Substitutions in an antibody Fv against a Kocuria PIN domain-containing protein

The target is a PIN domain-containing protein from Kocuria: MDLLLDRSVLLGVRTPERCPELAEVLRRHGHRRLFLPATVLGELLAERPDETLWAEQLELRFPGRVLPADAAVARAWGTLAATAAADPLAGLTAATALVHGLTVLTAEPGRYAGTGAPVLDASPARR

The starting Fv, numbered sequentially along each chain: VH: QVQLVQSGAEVKKPGASVKVSCKASGYINTSRWTNWVRQAPRQGLEWMGMINRLNGETRYAQKFKDRVTMTRDTSTSTVYMELSSLRSEDTAVYYCARETVDRQKGELRDYWGQGTLVTVSS VL: DIVMTQTPLSLSVTPGQPASISCRSSESLPEFFGQYLLYWYLHKPGQPPQLLIYLDSEKASGVPDRFSGSGSGTDFTLKISRVEAEDVGVYYCMQGEDKSRTFGGGTKVEIK

Backbone model:
């Protein structure tokens, strides 16, 4: 199953020393296609203003694999009840995954609880 | 479709400055980085730097950092590269270039200006 | 800045035969999702350069299947499986990390 990357994974790739388990998860799933929700570009710029070049060039690294928040995604987002209201950006990512049949790769699996989107957990192992 | 049109050829004396323009034309609406690349006679391609049209952020090659300035005019979709303290070895063809995704095929495509010959001679 | 070294400096190839061009970086290039920010360009006489390969191995739009790229770390290769007359020109690798970009010195490909 192909993967949809959220902001936590993209931030983790930029700082691999803080997310050592992420490299292993990506290596295990290295044969799968990787997609981005278009809204993640905005999330990255809002979170890390000093990463402007890297965030803006993600489209060049994922040609044809940056999925828009189009009408189908917006309608799916609208059907995500309480979770979409509490965290609209997580809701839009989950809606993108549901519309396109993707699994969300994330280091923050709790963001997607109750959305119905399939999740692959890249968070650090519990201690 | 992206089309990049550069300003015309220039002849300059050593010590002068040159400012080359690169205008995006056609129906383009992107805020991506524009690169500047030159090629001197019998030499290879040399990356000079790049500028972000949206916010004006720049990156310069170390070799040119003290002599190059890149600016933009968002109202005309034009970027500029200015090289100061010209020397004879700055004689070259100067190109602007941009990259974009081909939406139909999901593939990367680049667009280059036609090139601007700058000749530096005494 | 990262220095990119290409070999050979020139190739003379019989039409229909393969060609291979190497590119070495002065330091390991950053890896992103199993790919490297390494580009290959062809500069034909009288034309601007054109992109052939990006992300070390992905073909740019309109590039024939006879072109392929590979490599990792510091060592990268462009292959042409069957050289054709329109493939004549100077080939450049370029590292394109976020902070700066650096071309290799170029490899001239000729038909003999």
């Amino acid at each position: 199953m192909d993967l949809l990357l959220d902001r936590s994974v993209l931030l983790g790739v930029r700082t691999p020393e803080r997310c050592p388990e992420l490299a292993e998860v990506l290596r295990r799933h290295g044969h799968r296609r990787l997609f981005l929700p278009a809204t993640v570009l905005g999330e990255l710029l809002a979170e890390r203003p000093d990463e402007t070049l890297w965030a803006e060039q993600l489209e060049l690294r994922f040609p044809g694999r940056v999925l828009p928040a189009d009408a189908a995604v917006a309608r799916a987002w609208g059907t995500l009840a309480a979770t979409a209201a509490a965290d609209p950006l997580a809701g839009l990512t989950a809606a993108t995954a549901l519309v396109h049949g993707l699994t969300v790769l994330t280091a923050e699996p709790g963001r997607y609880a109750g959305t119905g989107a399939p999740v692959l957990d890249a968070s650090p192992a519990r201690r | 479709q992206v089309q990049l049109v550069q300003s015309g050829a220039e002849v300059k004396k050593p010590g002068a400055s040159v400012k080359v323009s690169c205008k995006a034309s056609g129906y383009i609406n992107t805020s991506r980085w524009t690169n500047w690349v030159r090629q001197a006679p019998r030499q290879g391609l040399e990356w000079m730097g790049m500028i972000n049209r949206l916010n004006g952020e720049t990156r310069y090659a170390q070799k040119f950092k003290d002599r190059v300035t890149m600016t933009r005019d968002t109202s005309t979709s034009t970027v500029y590269m200015e090289l100061s303290s010209l020397r004879s070895e700055d004689t070259a063809v100067y190109y602007c270039a941009r990259e974009t995704v081909d939406r139909q095929k999901g593939e990367l495509r680049d667009y280059w200006g036609q090139g601007t010959l700058v000749t530096v001679s005494s | 800045d990262i220095v990119m070294t290409q070999t050979p400096l020139s190739l003379s190839v019989t039409p229909g035969q393969p060609a291979s061009i190497s590119c070495r970086s002065s330091e390991s290039l950053p890896e992103f999702f199993g790919q490297y920010l390494l580009y290959w360009y062809l500069h034909k006489p009288g034309q601007p350069p054109q992109l052939l390969i990006y992300l070390d191995s992905e073909k740019a739009s309109g590039v024939p299947d006879r072109f392929s790229g590979s490599g990792s770390g510091t060592d990268f290769t462009l292959k042409i499986s069957r050289v054709e007359a329109e493939d004549v020109g100077v080939y450049y690798c370029m590292q394109g990390e976020d902070k700066s970009r650096t071309f290799g010195g170029g490899t001239k490909v000729e038909i003999k």

All structures and binding changes here are computed predictions, and none has been measured.

Problem 1. What follows from changing heavy tryptophan 33 to tyrosine, methionine 50 to valine and asparagine 52 to histidine, plus light phenylalanine 33 to leucine?

Solution. The modelled interface deteriorates sharply, so the start remains the running best. Heavy Trp33 and Met50 originally cover target Leu53, while light Phe33 in CDR-L1 sits in a hydrophobic pocket including target Leu5, Leu10, Val13 and Phe62. Smaller side chains may fill these sites poorly, but the variant has no reliable structure to check.

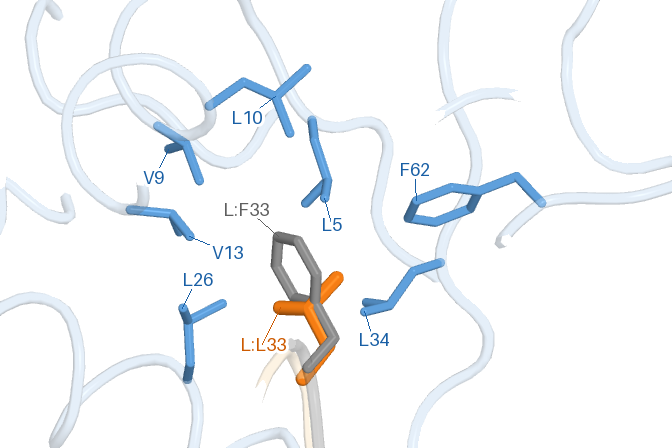
Light phenylalanine 33 (old, gray) to leucine (new, orange), with target Leu5, Leu10, Val13 and Phe62 (blue). Here and below, any dashes link polar atoms that lie close in one sampled model; the text follows the consensus of the predictions, so the two can differ.

Problem 2. How does light phenylalanine 33 to tyrosine fare alongside light aspartate 98 to glutamate?

Solution. Predicted binding is weaker, and the pair is dropped. Light Asp98 in CDR-L3 forms a salt bridge with target Arg14. Glutamate lengthens that side chain, and tyrosine brings a hydroxyl to a greasy pocket. Either might fit badly, though the new placement is uncertain.

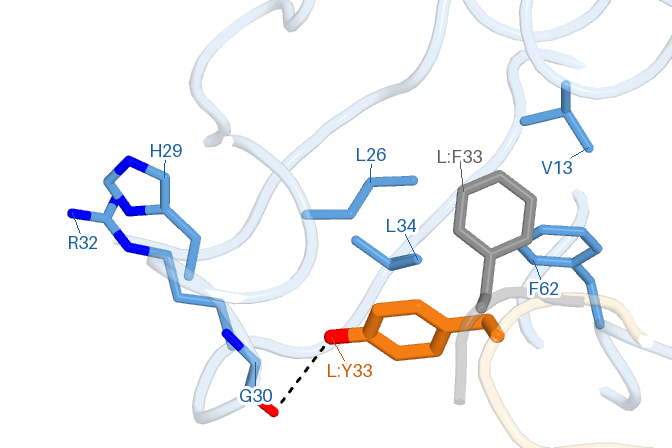
Light phenylalanine 33 to tyrosine, with target Val13, Leu26, Leu34 and Phe62.

Problem 3. What comes of heavy valine 101 to phenylalanine and leucine 108 to threonine, with light phenylalanine 32 to valine and leucine 55 to serine?

Solution. The predicted effect is negative. In the running best, heavy Val101 and Leu108 in CDR-H3 meet target Pro63 and Leu60 respectively, and light Phe32 and Leu55 both lie against target Arg61. The substitutions may disturb this nonpolar packing, but their contacts cannot be reliably assigned.

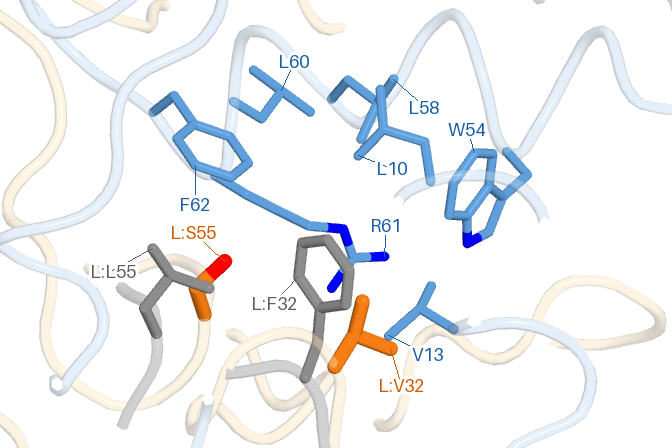
Light phenylalanine 32 to valine and leucine 55 to serine, with target Trp54, Leu60 and Arg61.

Problem 4. What about heavy glutamate 57 to methionine and glycine 106 to leucine, with light phenylalanine 33 to tyrosine and leucine 55 to glycine?

Solution. This step is predicted to be very damaging, and the start still stands. The original heavy residues only graze the target, whereas light Phe33 fills the pocket and light Leu55 rests on target Arg61. Disrupting that packing is a plausible cause, although no dependable arrangement emerges.

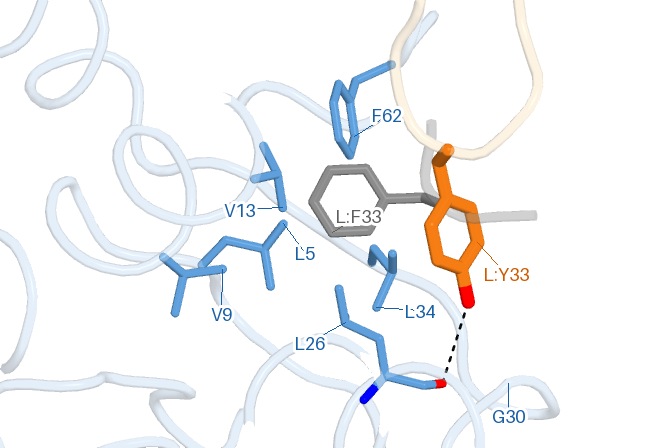
Light phenylalanine 33 to tyrosine, with target Leu5, Val13, Leu26 and Phe62.

Problem 5. How does the design respond to heavy arginine 103 to glutamine and light glutamine 35 to glutamate?

Solution. The modelled interface improves greatly, and both substitutions enter the running best. Neither old residue holds a steady target contact. Heavy Gln103 in CDR-H3 now hydrogen bonds to the backbone of target Phe62, Gly64, Arg65 and Val66, while light Glu35 only brushes target Arg61. An amide both donates and accepts hydrogen bonds, which suits an exposed loop backbone. Glutamine therefore probably contributes more, though it is not tested alone.

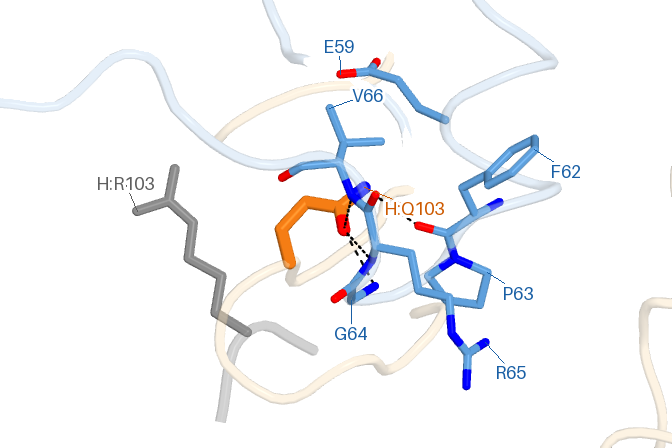
Heavy arginine 103 to glutamine, with target Phe62, Gly64, Arg65 and Val66.

Problem 6. In CDR-H1, what is the effect of heavy arginine 32 to glutamine and tryptophan 33 to tyrosine?

Solution. The pair is predicted to be tolerated, with no clear change, and is not kept. Heavy Gln32 trades packing against target Glu56 for a hydrogen bond through its own backbone. Heavy Tyr33 still covers target Leu53 and Glu56, but hydrogen bonds to target Thr52 and the Leu53 backbone instead of Glu56. These exchanges seem to balance.

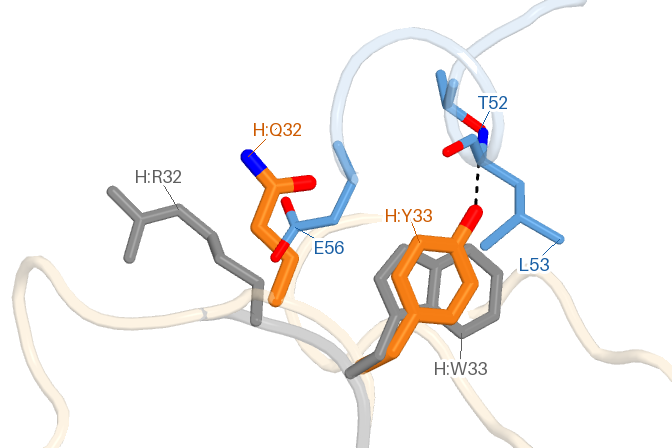
Heavy arginine 32 to glutamine and tryptophan 33 to tyrosine, with target Thr52, Leu53 and Glu56.

Problem 7. In CDR-L1, what follows from light leucine 29 to valine and phenylalanine 32 to isoleucine?

Solution. The variant is expected to be a weaker binder and is set aside. Light position 29 has no lasting target contact either way. Light Ile32 keeps target Trp54 and Arg61 but exchanges Val13 and Arg14 for Gln57 and Leu58. Elsewhere, light Glu35 gains a salt bridge to target Arg61, and heavy Gln103 loses its bond to target Phe62. These mixed changes offer no clear explanation.

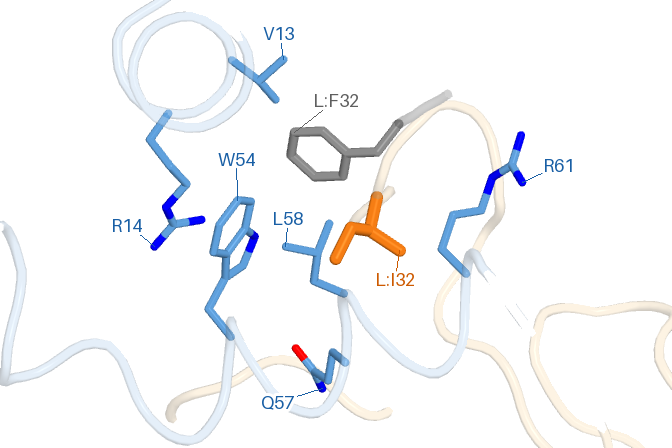
Light phenylalanine 32 to isoleucine, with target Val13, Trp54, Leu58 and Arg61.

Problem 8. What happens with heavy glycine 106 to histidine and light phenylalanine 33 to glutamine?

Solution. Predicted binding is much weaker, so neither is retained. Light Gln33 touches only target Leu26 and Leu34, giving up most of the pocket, and a polar amide is probably a poor replacement for a buried ring. Heavy His106 presses against target Gly64 and may share the blame.

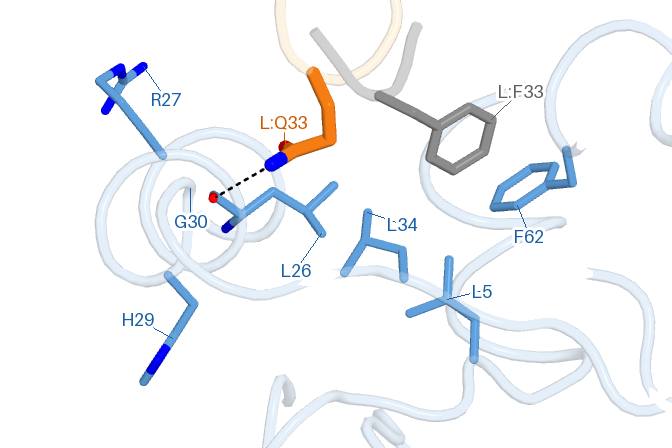
Light phenylalanine 33 to glutamine, with target Leu5, Leu26, Leu34 and Phe62.

Problem 9. How do heavy arginine 32 to isoleucine, asparagine 55 to serine and glutamine 103 to leucine fare with light phenylalanine 32 to tryptophan?

Solution. The predicted effect is strongly negative. The side chain of heavy Leu103 cannot hydrogen bond, and the hold on the target loop backbone disappears. Heavy Ile32 scarcely reaches target Glu56, and light Trp32 loses target Trp54. The missing backbone bonds are a likely cause among several.

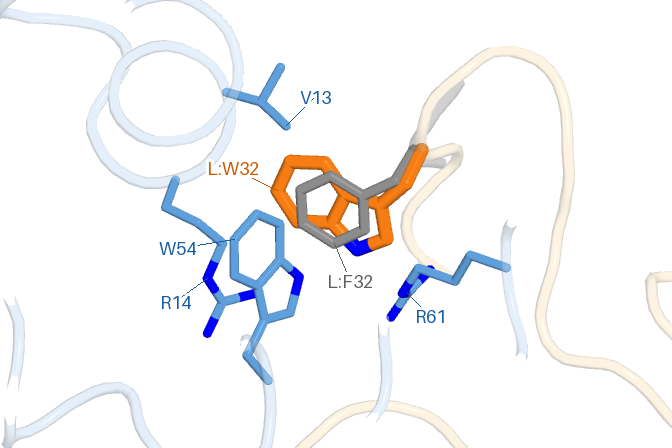
Light phenylalanine 32 to tryptophan, with target Val13, Arg14, Trp54 and Arg61.

Problem 10. What results from light phenylalanine 33 to asparagine and tyrosine 39 to leucine?

Solution. The modelled interface deteriorates. Of the pocket residues, light Asn33 reaches only target Leu34, and light Leu39 loses a faint contact with target Leu60. Neighbouring light Phe32 picks up target Leu10 and Phe62, apparently without making up for the missing ring.

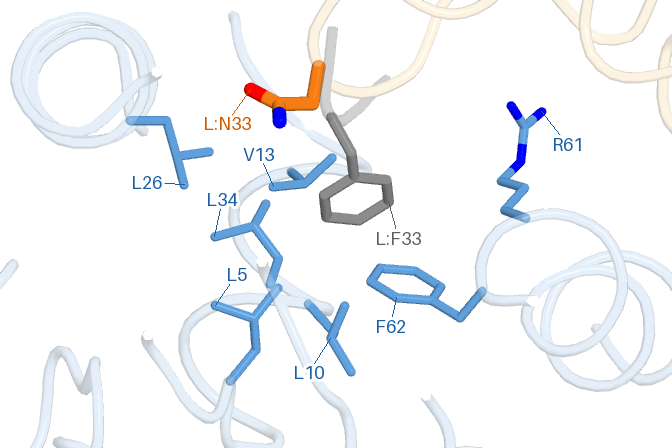
Light phenylalanine 33 to asparagine, with target Leu5, Leu10, Leu34 and Phe62.

Problem 11. What about heavy glutamine 103 to alanine and glycine 106 to tyrosine, with light glycine 96 to isoleucine and lysine 99 to asparagine?

Solution. A much weaker binder is expected, leaving step 5 as the running best. Heavy Ala103 forfeits the bonds to the target loop, and light Ile96 in CDR-L3 loses the backbone hydrogen bond that glycine makes to target Gln57. Heavy Tyr106 adds packing against target Gly64, which seemingly cannot replace these polar contacts.

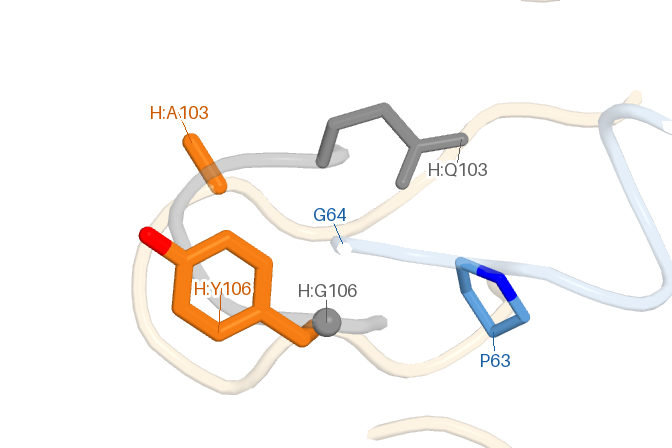
Heavy glutamine 103 to alanine and glycine 106 to tyrosine, with target Pro63 and Gly64 and the old binder overlaid on the new pose.

Problem 12. What comes of heavy glutamate 99 to leucine, with light leucine 29 to valine, phenylalanine 32 to isoleucine and lysine 59 to arginine?

Solution. The combination is predicted to be advantageous, and all four join the running best. Light Ile32 packs as in step 7 and adds a backbone hydrogen bond to target Arg61. Since the CDR-L1 pair alone is unfavourable, the difference lies with the other two substitutions. Light Arg59 makes no steady target contact, whereas heavy Leu99 in CDR-H3 replaces a charge beside target Leu60 with a nonpolar group. That better match is the likelier reason, though it is not isolated.

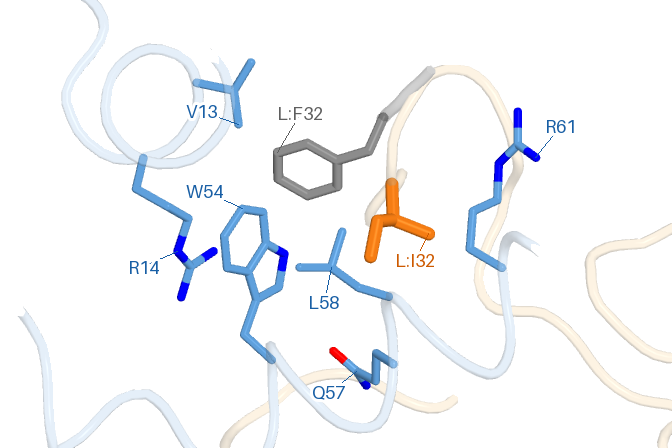
Light phenylalanine 32 to isoleucine, with target Trp54, Gln57, Leu58 and Arg61.

Problem 13. How does heavy valine 101 to arginine fare with light leucine 37 to histidine?

Solution. Predicted binding is far weaker, and both are discarded. Heavy Val101 lies against target Glu59, Leu60 and Pro63, of which arginine keeps only Pro63. Heavy Gln103 also loses its bond to the target Glu59 backbone. A long, charged side chain probably suits this compact site poorly, although light His37, now against target Gln57, may contribute.

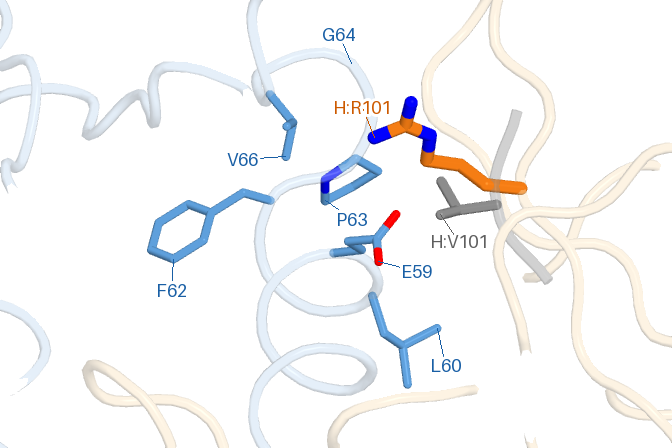
Heavy valine 101 to arginine, with target Glu59, Leu60 and Pro63.

Problem 14. What follows from light isoleucine 32 to asparagine, leucine 37 to methionine, leucine 55 to aspartate and aspartate 98 to isoleucine?

Solution. The modelled interface deteriorates severely. Light Asn32 hydrogen bonds to the target Gln57 backbone but abandons target Trp54 and Leu58. Light Asp55 in CDR-L2 only skims target Arg61 despite their opposite charges, and light Ile98 cannot form the salt bridge to target Arg14. Both nonpolar packing and charge pairing appear to suffer.

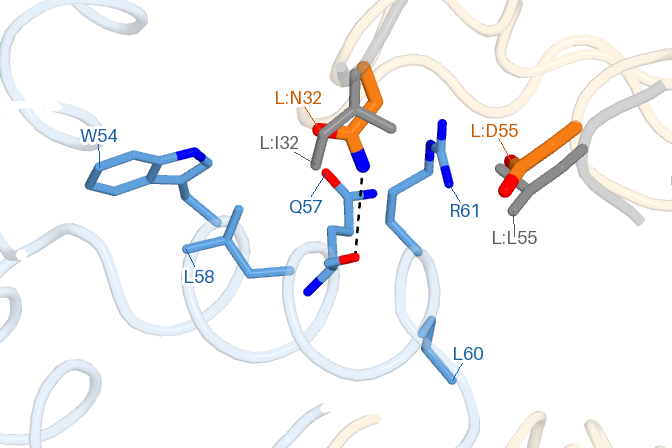
Light isoleucine 32 to asparagine and leucine 55 to aspartate, with target Trp54, Gln57 and Arg61.

Problem 15. What happens with heavy tryptophan 33 to tyrosine, glycine 106 to phenylalanine and glutamate 107 to tryptophan, plus light aspartate 98 to valine?

Solution. This set is predicted to be highly damaging, so step 12 remains the running best. Heavy Tyr33, tolerated within step 6, still covers target Leu53 and Glu56, and heavy Trp107 makes no stable contact. Suspicion falls more on the lost salt bridge between light Asp98 and target Arg14, and on the bulk of heavy Phe106 against target Gly64.

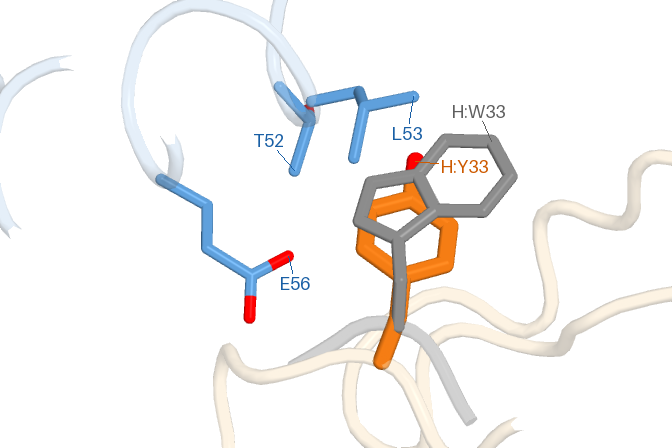
Heavy tryptophan 33 to tyrosine, with target Thr52, Leu53 and Glu56.

Problem 16. What is the effect of heavy leucine 108 to valine and light glutamate 58 to asparagine?

Solution. Predicted binding is stronger, and both are kept. Heavy Val108 retains target Leu60 and Pro63, while light position 58 in CDR-L2 has no steady contact before or after. Light Phe33, Leu37 and Tyr39 gain packing against target Arg61, Gln57 and Leu60 respectively. The smaller valine may let the light chain settle closer, but the two substitutions cannot be separated.

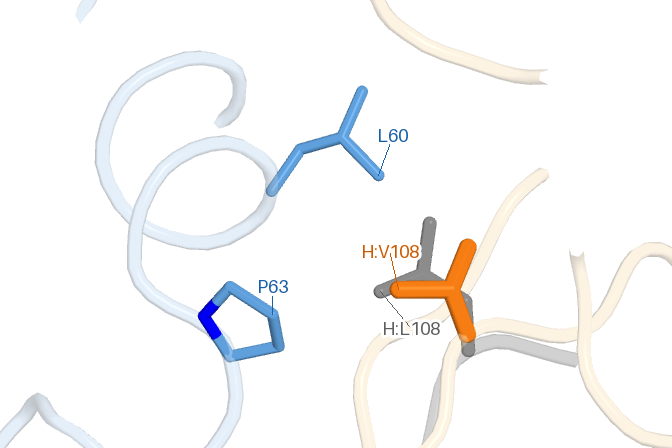
Heavy leucine 108 to valine, with target Leu60 and Pro63.

The overall best design combines steps 5, 12 and 16 and is expected to be a much stronger binder than the start: VH: QVQLVQSGAEVKKPGASVKVSCKASGYINTSRWTNWVRQAPRQGLEWMGMINRLNGETRYAQKFKDRVTMTRDTSTSTVYMELSSLRSEDTAVYYCARLTVDQQKGEVRDYWGQGTLVTVSS VL: DIVMTQTPLSLSVTPGQPASISCRSSESVPEIFGEYLLYWYLHKPGQPPQLLIYLDSNRASGVPDRFSGSGSGTDFTLKISRVEAEDVGVYYCMQGEDKSRTFGGGTKVEIK

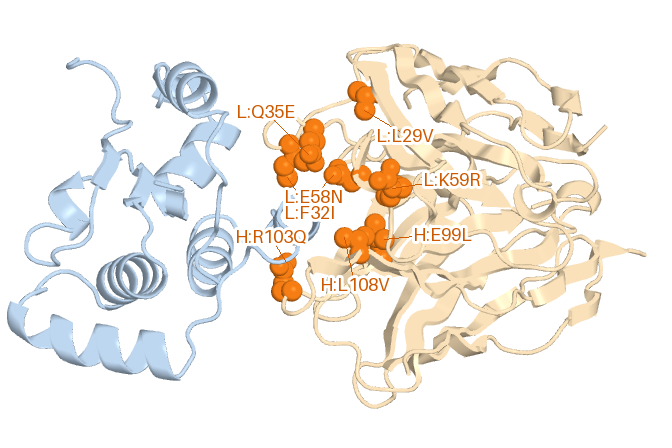
The whole final complex, with the target pale blue, the binder pale orange and side chains that differ from the start as orange spheres.

Against this target, the predictions favor nonpolar packing bordered by well-placed polar groups. Light position 33 suits phenylalanine, in the pocket formed by target Leu5, Leu10, Val13 and Phe62. Heavy position 103 suits glutamine, whose amide bonds to the target backbone around Gly64 to Val66. Between them, aliphatic heavy Leu99, Val101 and Val108 cover the patch at target Leu60 and Pro63.

Along the target helix, the favored design has an aromatic residue at heavy 33 over target Leu53, leucine at light 55 and a hydrophobic residue at light 32, where isoleucine is favored only in combination. Light Asp98 and Glu35 pair with target Arg14 and Arg61 respectively, and the backbone of light Gly96 bonds to target Gln57.

The predictions disfavor replacing light Phe33 or Asp98, even with close relatives, removing the amide at heavy 103, enlarging heavy Gly106 or Val101, and making light 32 or 55 polar. Because every step changes several residues, each of these preferences is an inference from contacts and combined outcomes.